# Reading a Nanobody Interface, One Mutation at a Time

The target is an HTH luxR-type domain-containing protein from a Cytophagales bacterium; the sequence shown may be one domain of it.

Target sequence: MAYFRGKKEAGAALSNLSERELEIIKEIAVGGSSVDIAERLHLSAHTVRTHRRNILHKLGIKNTAELIHTAMENGWI

Starting nanobody, numbered sequentially along the chain: EVQLVESGGGLVQPGGSLRLSCAASGVTGRISVMGWFRQAPGKGREFVATHLSPDGDVRTNYADSVKGRFTISRDNAGNSVYLQMNSLRAEDTAVYYCLFAIEINGDPDDLRLYWGQGTQVTVSS

Structure prediction before any mutation:
């Protein structure tokens, strides 16, 4: 049970994300700041920060450092 | 500009030990995550270890394949991370990369990732 919990929970949580939110997670995983992501996706930095916060809430993840760790475990990096 | 420099790689016999170091220069923000990854020939890059300190609580995590043999640590006085590798095996042969996640613009939720150039570890008899 606990052994598979991280990957399965992340997988289920990813299915609840919008296409835009998935794009933003991918950008965070390759090291993008909110400004970097905004430039690549043609968004405002404010919009990216809002998406970042919403993603953390949807995934039940406390902060961006933990999000980066989750991305590492799932092979997104 | 932030730059990461790895050192400590080399050739070692099975059962031996190595200590990898990674030093950062040009750091102007708080470093929230430090980590190590590795890439073996013909394989994808794989997670090895992380040192997380997002709010002052320190946590370390390891890949199952290295748990109990590898220890990640940090120099609190400087911008360096270490990987102590004990009981080395042939399957540990890889290029090892360090990673830092550094806060920018004074925002703890706005991190930028920096990667080192890699250091070769070869475990062979």
């Amino acid at each position: 049970m606990a052994y598979f919990r991280g990957k399965k929970e992340a997988g289920a949580a990813l299915s609840n994300l919008s296409e835009r939110e998935l794009e933003i997670i991918k950008e965070i995983a390759v090291g993008g700041s909110s400004v970097d992501i905004a430039e690549r996706l043609h968004l405002s930095a404010h919009t990216v920060r809002t998406h970042r916060r919403n993603i953390l809430h949807k995934l039940g993840i406390k902060n961006t450092a933990e999000l980066i760790h989750t991305a590492m475990e799932n092979g997104w990096i | 500009e932030v730059q990461l420099v790895e050192s400590g790689g080399g050739l070692v016999q099975p059962g031996g030990s190595l200590r990898l170091s990674c030093a950062a220069s040009g750091v102007t923000g708080r470093i929230s995550v430090m980590g190590w990854f590795r890439q073996a020939p013909g394989k994808g890059r794989e997670f090895v270890a992380t040192h997380l300190s997002p709010d002052g609580d320190v946590r370390t995590n390891y890949a199952d394949s290295v748990k109990g043999r590898f220890t990640i640590s940090r120099d609190n006085a400087g911008n360096s991370v270490y990987l102590q590798m004990n009981s080395l095996r042939a399957e540990d042969t890889a290029v090892y990369y360090c990673l830092f996640a550094i806060e920018i613009n004074g925002d703890p939720d706005d991190l930028r990732l920096y990667w080192g150039q890699g250091t070769q570890v070869t475990v062979s008899s």

Every structure here, and every verdict on binding, is a computed prediction; nothing has been measured at the bench.

## 1. Ala101 and Leu111 in CDR3

In the starting design, the binder's Ala101 rests on the target's Ile68, while its Leu111 covers Thr64, Ala65 and Ile68. What happens if two mutations, Ala101 to Gln and Leu111 to Asn, make both side chains polar?

The modelled interaction gets weaker, so the working design stays as it was. Gln101 now hydrogen-bonds with the target's Thr64 and Asn111 with its Arg52, but the pose shifts and the salt bridge between the binder's Arg59 and the target's Glu66 disappears. A likely reason is that the new hydrogen bonds don't repay the lost nonpolar contact with Ile68.

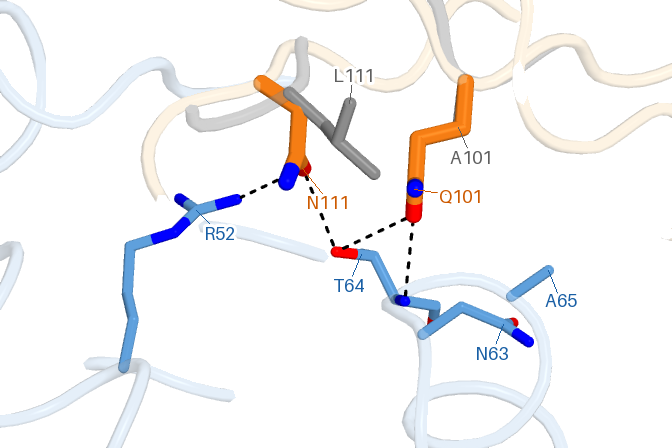
Ala101 to Gln and Leu111 to Asn, with the old side chains gray, the new ones orange and the target's Arg52, Asn63, Thr64 and Ala65 blue; the old binder is laid onto the new pose. Throughout, dashed lines are the polar contacts of just the one model drawn; only those that persist from model to model count as bonds in the text.

## 2. Leu99 in CDR3

Leu99 of the binder lies against the target's Met72. Can the mutation Leu99 to His serve as well there?

The model sees essentially no difference, and the leucine stays. His99 still lies against Met72, though the binder's Leu52 loses its contact with the target's Glu66. The histidine ring probably covers the methionine about as well as leucine does.

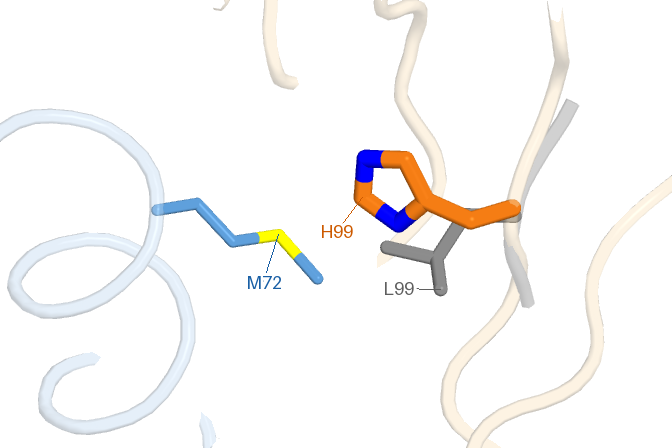
Leu99 to His, shown with the target's Met72.

## 3. Leu52 in CDR2, Arg112 and Leu113 in CDR3

Three mutations arrive together: Leu52 to Glu, Arg112 to Lys and Leu113 to Phe. In the working design, Leu52 touches the target's Ala65, Glu66 and His69; Arg112 hydrogen-bonds with Ser33 and forms a salt bridge with Asp36; Leu113 nestles against Val30, Gly31 and Ile68. Does the interface tolerate the set?

By the model, this variant is much less likely to bind, and it is dropped. The prediction settles on no trustworthy pose, so there are no new contacts to read. One plausible problem is that Glu52 would bring a negative charge towards the target's own Glu66, but the three mutations can't be told apart here.

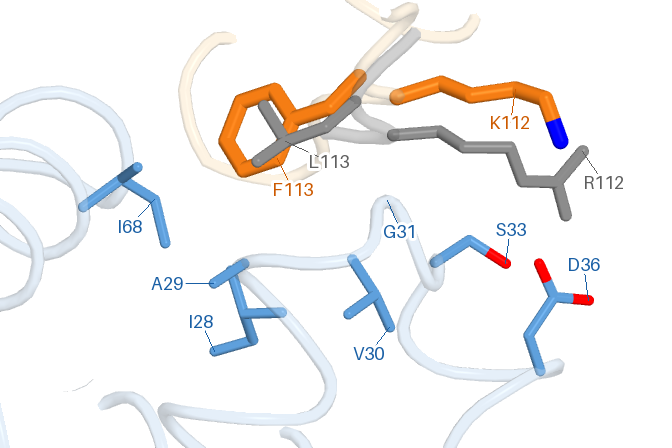
Leu113 to Phe and Arg112 to Lys, shown with the target's Ile28, Ala29, Val30, Gly31, Ser33, Asp36 and Ile68.

## 4. Thr50 in CDR2, Asp109 and Leu111 in CDR3

Thr50 of the binder both touches and hydrogen-bonds with the target's His69. Asp109 uses its backbone to hydrogen-bond with Arg52 and Thr64, and Leu111 covers Thr64, Ala65 and Ile68. How does the working design take Thr50 to Ile, Asp109 to Arg and Leu111 to Phe at once?

The combination is computed to be strongly unfavorable and goes no further. Again the binder can't be placed with confidence. Isoleucine's side chain cannot hydrogen-bond with His69, which may contribute, but the blame can't be divided among the three.

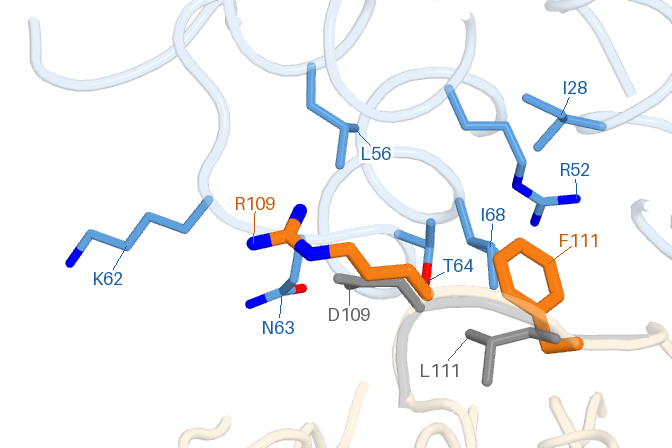
Leu111 to Phe and Asp109 to Arg, shown with the target's Ile28, Arg52, Leu56, Lys62, Asn63, Thr64 and Ile68.

## 5. Asn105 in CDR3

Asn105 has no lasting contact with the target. Does trimming it away, with the mutation Asn105 to Gly, matter?

Predicted binding holds level, and the asparagine is kept. Gly105 doesn't touch the target either, although the neighboring Ile104 loses its contact with the target's Ser33. A side chain that does no work at the interface is probably cheap to remove.

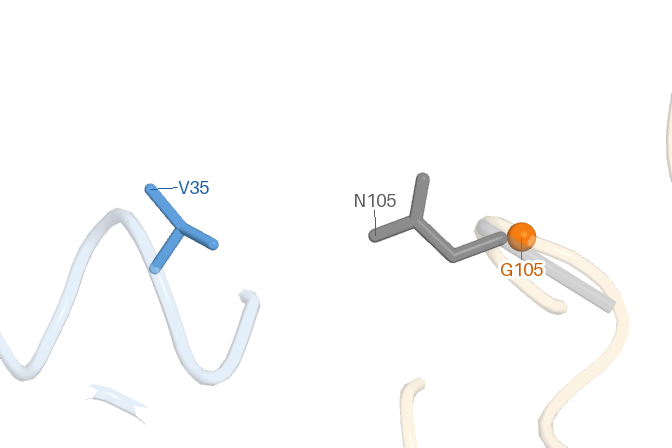
Asn105 to Gly, shown with the target's Val35.

## 6. Asp109 in CDR3, cut short

Asp109's hydrogen bonds to the target's Arg52 and Thr64 come from its backbone. Is its side chain therefore dispensable, as the mutation Asp109 to Ala would test?

It seems not: the mutant is less likely to bind, by the model, and the working design is unchanged. Yet Ala109 keeps both backbone hydrogen bonds and also touches the target's Arg53, with which the binder's Asp107 now forms a salt bridge. Thr50 loses its packing against His69, and Ile104 its contact with Ser33. These contacts don't clearly explain the drop.

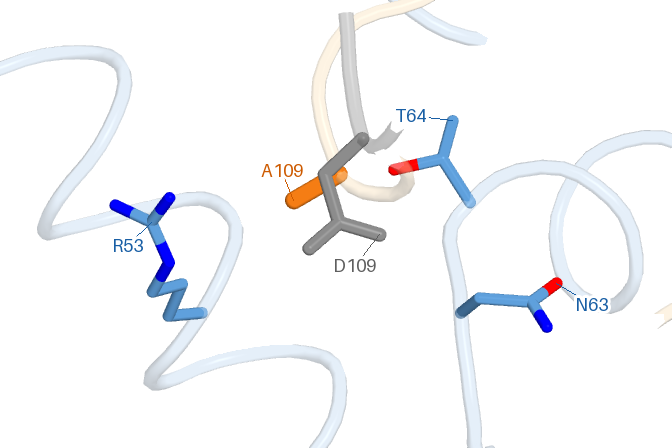
Asp109 to Ala, shown with the target's Arg53, Asn63 and Thr64.

## 7. Ser32 in CDR1

Ser32 only grazes the target's Ala65. Would a large aromatic side chain, from Ser32 to Tyr, make more of this spot?

The prediction hardly moves, so serine remains. Tyr32 does lie against Ala65 as a fuller contact. Perhaps alanine is simply too small to reward a big ring.

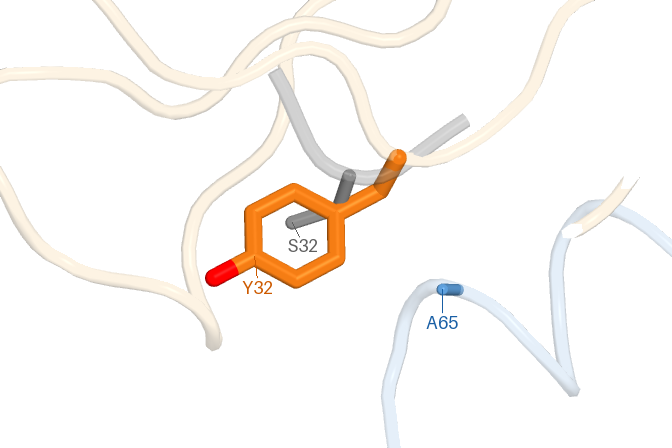
Ser32 to Tyr, shown with the target's Ala65.

## 8. Pro54 in CDR2 and Asn105 in CDR3

Pro54 has only a marginal contact with the target's Ala65, and Asn105 has none that lasts. What do Pro54 to Gln and Asn105 to Ile do together?

They leave the modelled interaction about as strong as before, and neither is carried forward. Gln54 gains a hydrogen bond with the target's Asn63, while Ile105 still finds no partner. Elsewhere, the binder's Val33 picks up Ile68 just as Leu111 lets go of it. The gains and losses appear to balance.

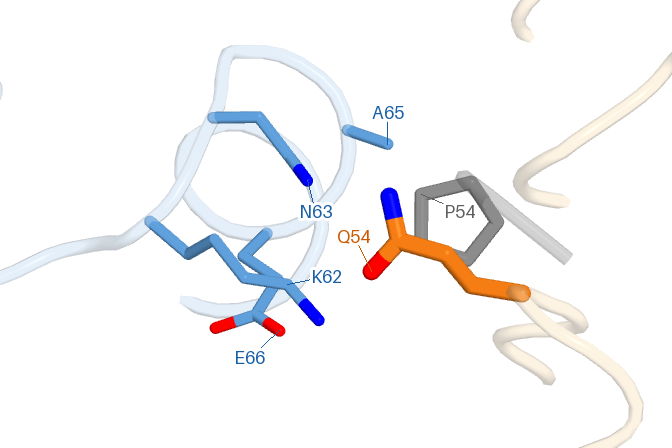
Pro54 to Gln, shown with the target's Lys62, Asn63, Ala65 and Glu66.

## 9. Asn105 in CDR3, made longer

Asn105 still makes no steady contact in the working design. Could the longer amide of Asn105 to Gln reach the target?

There is no real change in predicted binding, and the mutation is not kept. Gln105 stays clear of the target. Contacts from Thr50 to His69, Leu52 to Glu66 and Ile104 to Ser33 drop out, yet the outlook is level, so these small shifts deserve little weight.

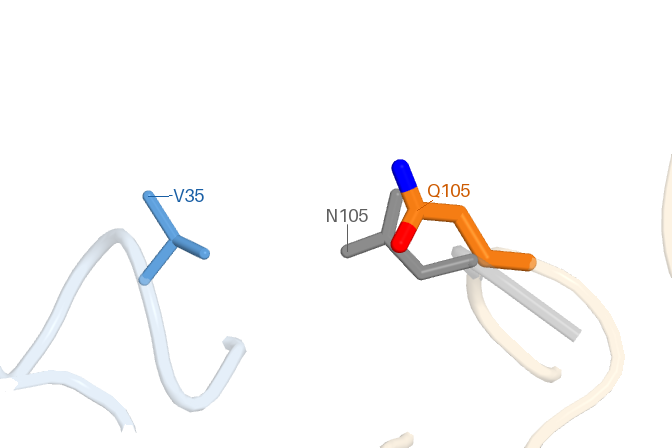
Asn105 to Gln, shown with the target's Val35.

## 10. Asp109 in CDR3, made aromatic

Asp109 still holds the target's Arg52 and Thr64 through its backbone. What if the mutation Asp109 to Phe puts a large ring here?

The change is computed to be unfavorable, and aspartate stays. The binder has no reliable predicted placement, so its contacts can't be read. A bulky, nonpolar ring may suit this polar neighborhood poorly.

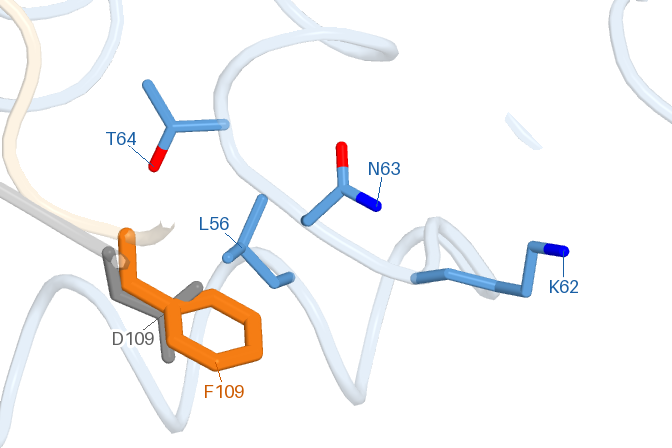
Asp109 to Phe, shown with the target's Leu56, Lys62, Asn63 and Thr64.

## 11. Asp110 in CDR3

Asp110 is busy: it touches the target's Ser33 and Ser34, hydrogen-bonds with Ser34, and forms a salt bridge with Arg52. Can the mutation Asp110 to Asn, which removes the charge, be afforded?

It can: the modelled interaction gets stronger, and Asn110 joins the working design. Asn110 touches Ser33 and hydrogen-bonds to its backbone, while the salt bridge is gone. Val33 gains Ile68, but Leu111 loses it, Ile104 leaves Ser33, and Asp109 loses its backbone hydrogen bond to Thr64. The contact count doesn't account for the gain; possibly a neutral amide sits more easily beside the serines than a charge does.

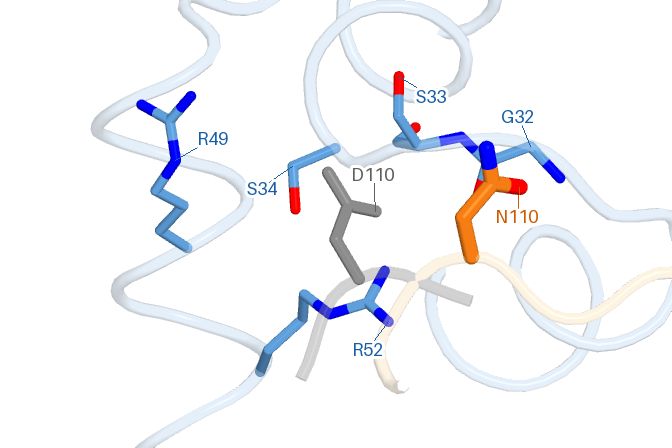
Asp110 to Asn, shown with the target's Gly32, Ser33, Ser34, Arg49 and Arg52.

## 12. Asp109 and Leu111 in CDR3, together

In the new working design, Asp109 hydrogen-bonds with the target's Thr64 and, through its backbone, with Arg52. Leu111 covers Thr64 and Ala65. What follows from Asp109 to Arg plus Leu111 to His?

The pair is much more likely to bind, by the model, and both mutations are carried forward. Arg109 keeps the backbone hydrogen bond to Arg52 and lies against that residue. His111 hydrogen-bonds to the backbone of Ala29, pairs backbone to backbone with Gly32, and touches Ala29, Gly31 and Ile68. Phe47 now meets His69, and Pro54 meets Asn63 and Ala65; contacts from Val33 to Met72, Leu52 to Ala65 and Asn61 to Glu73 are lost. Histidine can both pack and hydrogen-bond, which may help, but the two mutations aren't separated.

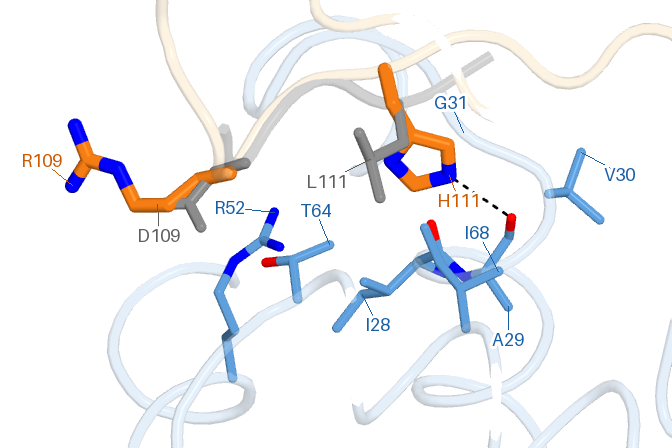
Leu111 to His and Asp109 to Arg, shown with the target's Ile28, Ala29, Val30, Gly31, Arg52, Thr64 and Ile68.

## 13. Gly56 in CDR2 and Ile104 in CDR3

Gly56 has no steady contact with the target, and Ile104 now rests on Gly32. How do Gly56 to Asp and Ile104 to Leu fare?

The modelled interaction gets far weaker, and both are set aside. Neither Asp56 nor Leu104 makes a lasting contact. Val33 gains His69 and Met72, and Leu52 regains Ala65, but Phe47 loses His69 and Pro54 loses Asn63 and Ala65. Leucine's different shape may not fit against Gly32, though so large a fall isn't explained by these contacts.

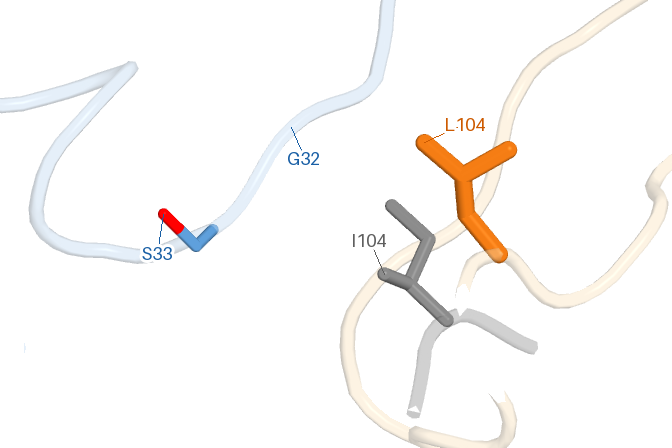
Ile104 to Leu, shown with the target's Gly32 and Ser33.

## 14. Ser32 in CDR1, Gly56 and Val58 in CDR2

Ser32 still only brushes Ala65, and neither Gly56 nor Val58 has a steady target contact. What do Ser32 to Leu, Gly56 to Asp and Val58 to Gly do as a set?

The set is computed to be favorable, and all three enter the working design. Leu32 covers the target's Thr64 and Ala65. Asp56 hydrogen-bonds with Asn63, despite lying near the like-charged Glu66, and Gly58 remains out of contact. Ala101 regains Ile68, Pro108 gains a backbone hydrogen bond to Thr64, and Leu52 trades His69 for Ala65, while Pro54 loses Asn63 and Ala65. Leu32's added nonpolar contact may help, but no single mutation can claim the gain.

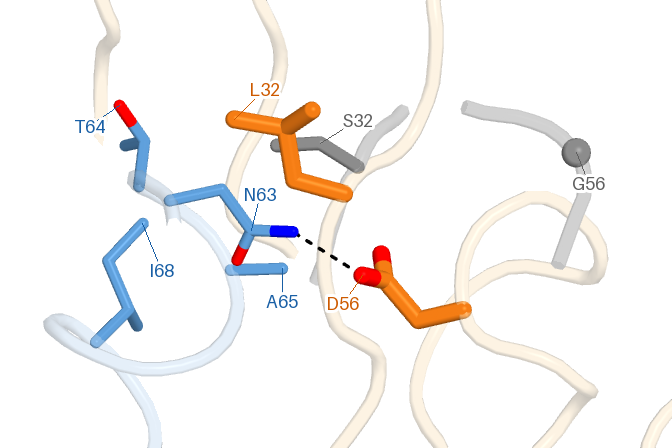
Ser32 to Leu and Gly56 to Asp, shown with the target's Asn63, Thr64, Ala65 and Ile68.

## 15. Leu113 in CDR3

Leu113 lies against the target's Val30 and Ile77. Can the mutation Leu113 to Pro hold that ground?

The proline variant is less likely to bind, by the model, and leucine stays. Pro113 makes only slight contact with Val30 and none with Ile77. Leu32 gains Ile68, but Thr50 loses its packing on His69 and Arg109 its contact with Arg49. The smaller proline probably leaves nonpolar surface uncovered.

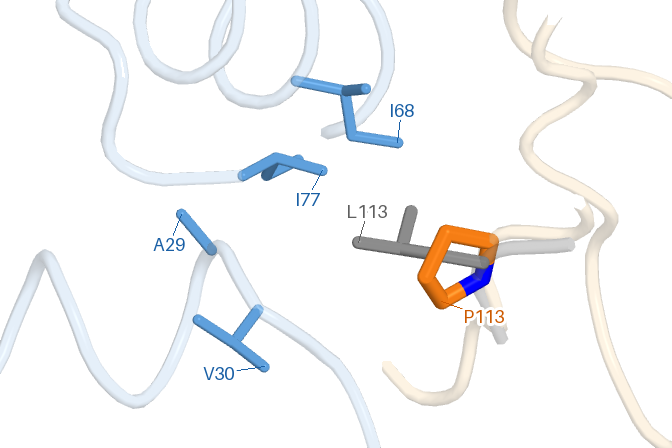
Leu113 to Pro, shown with the target's Ala29, Val30, Ile68 and Ile77.

## 16. Gly35 in CDR1, Leu52 in CDR2 and Asn110 in CDR3

Gly35 barely reaches the target's Met72, Leu52 lies on Ala65, and Asn110 touches Ser33 and hydrogen-bonds to its backbone. Does the working design survive Gly35 to Ser, Leu52 to Glu and Asn110 to Leu?

The prediction turns sharply unfavorable, and none is kept. No pose is dependable enough to show new contacts. Leu110 could no longer make the side-chain hydrogen bond to Ser33, a likely cost, but the three effects remain tangled.

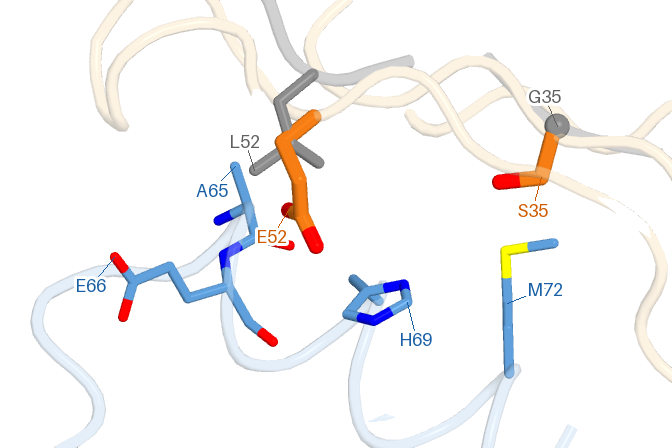
Leu52 to Glu and Gly35 to Ser, shown with the target's Ala65, Glu66, His69 and Met72; the variant is laid onto the earlier design's pose.

## What this target wants from a binder

The best design overall is the one from step 14, carrying Leu32, Asp56, Gly58, Arg109, Asn110 and His111. It is predicted to bind far better than the start.

Final nanobody: EVQLVESGGGLVQPGGSLRLSCAASGVTGRILVMGWFRQAPGKGREFVATHLSPDDDGRTNYADSVKGRFTISRDNAGNSVYLQMNSLRAEDTAVYYCLFAIEINGDPRNHRLYWGQGTQVTVSS

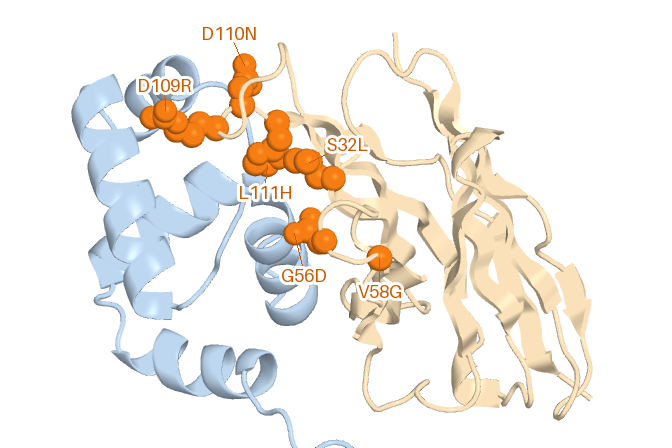
The whole final complex, with the target pale blue, the binder pale orange and the side chains that differ from the start as orange spheres.

The predictions favor a nonpolar patch on the binder facing the target's Ala65, Ile68, Met72 and Ile77. Leu32, Val33, Phe37, Leu52, Ala101, Leu113 and Trp115 supply it. Leu113 is the best tested of these, since proline alone weakens the prediction. Glutamate at 52 appears only in sets that fail badly, so it is best avoided, with some doubt.

Around that patch, polar partners matter. Thr50 hydrogen-bonds with His69, Arg59 forms a salt bridge with Glu66, and Asp56 reaches Asn63. At 110, a neutral amide beside Ser33 is favored over an acid.

At 111, histidine looks best, in company with Arg109; asparagine and phenylalanine each appear in losing sets. Position 109 depends on context: alanine and phenylalanine weaken the starting design, while arginine features in both a poor set and a very good one. Position 105 makes no contact and tolerates every change tried, so effort is better spent elsewhere.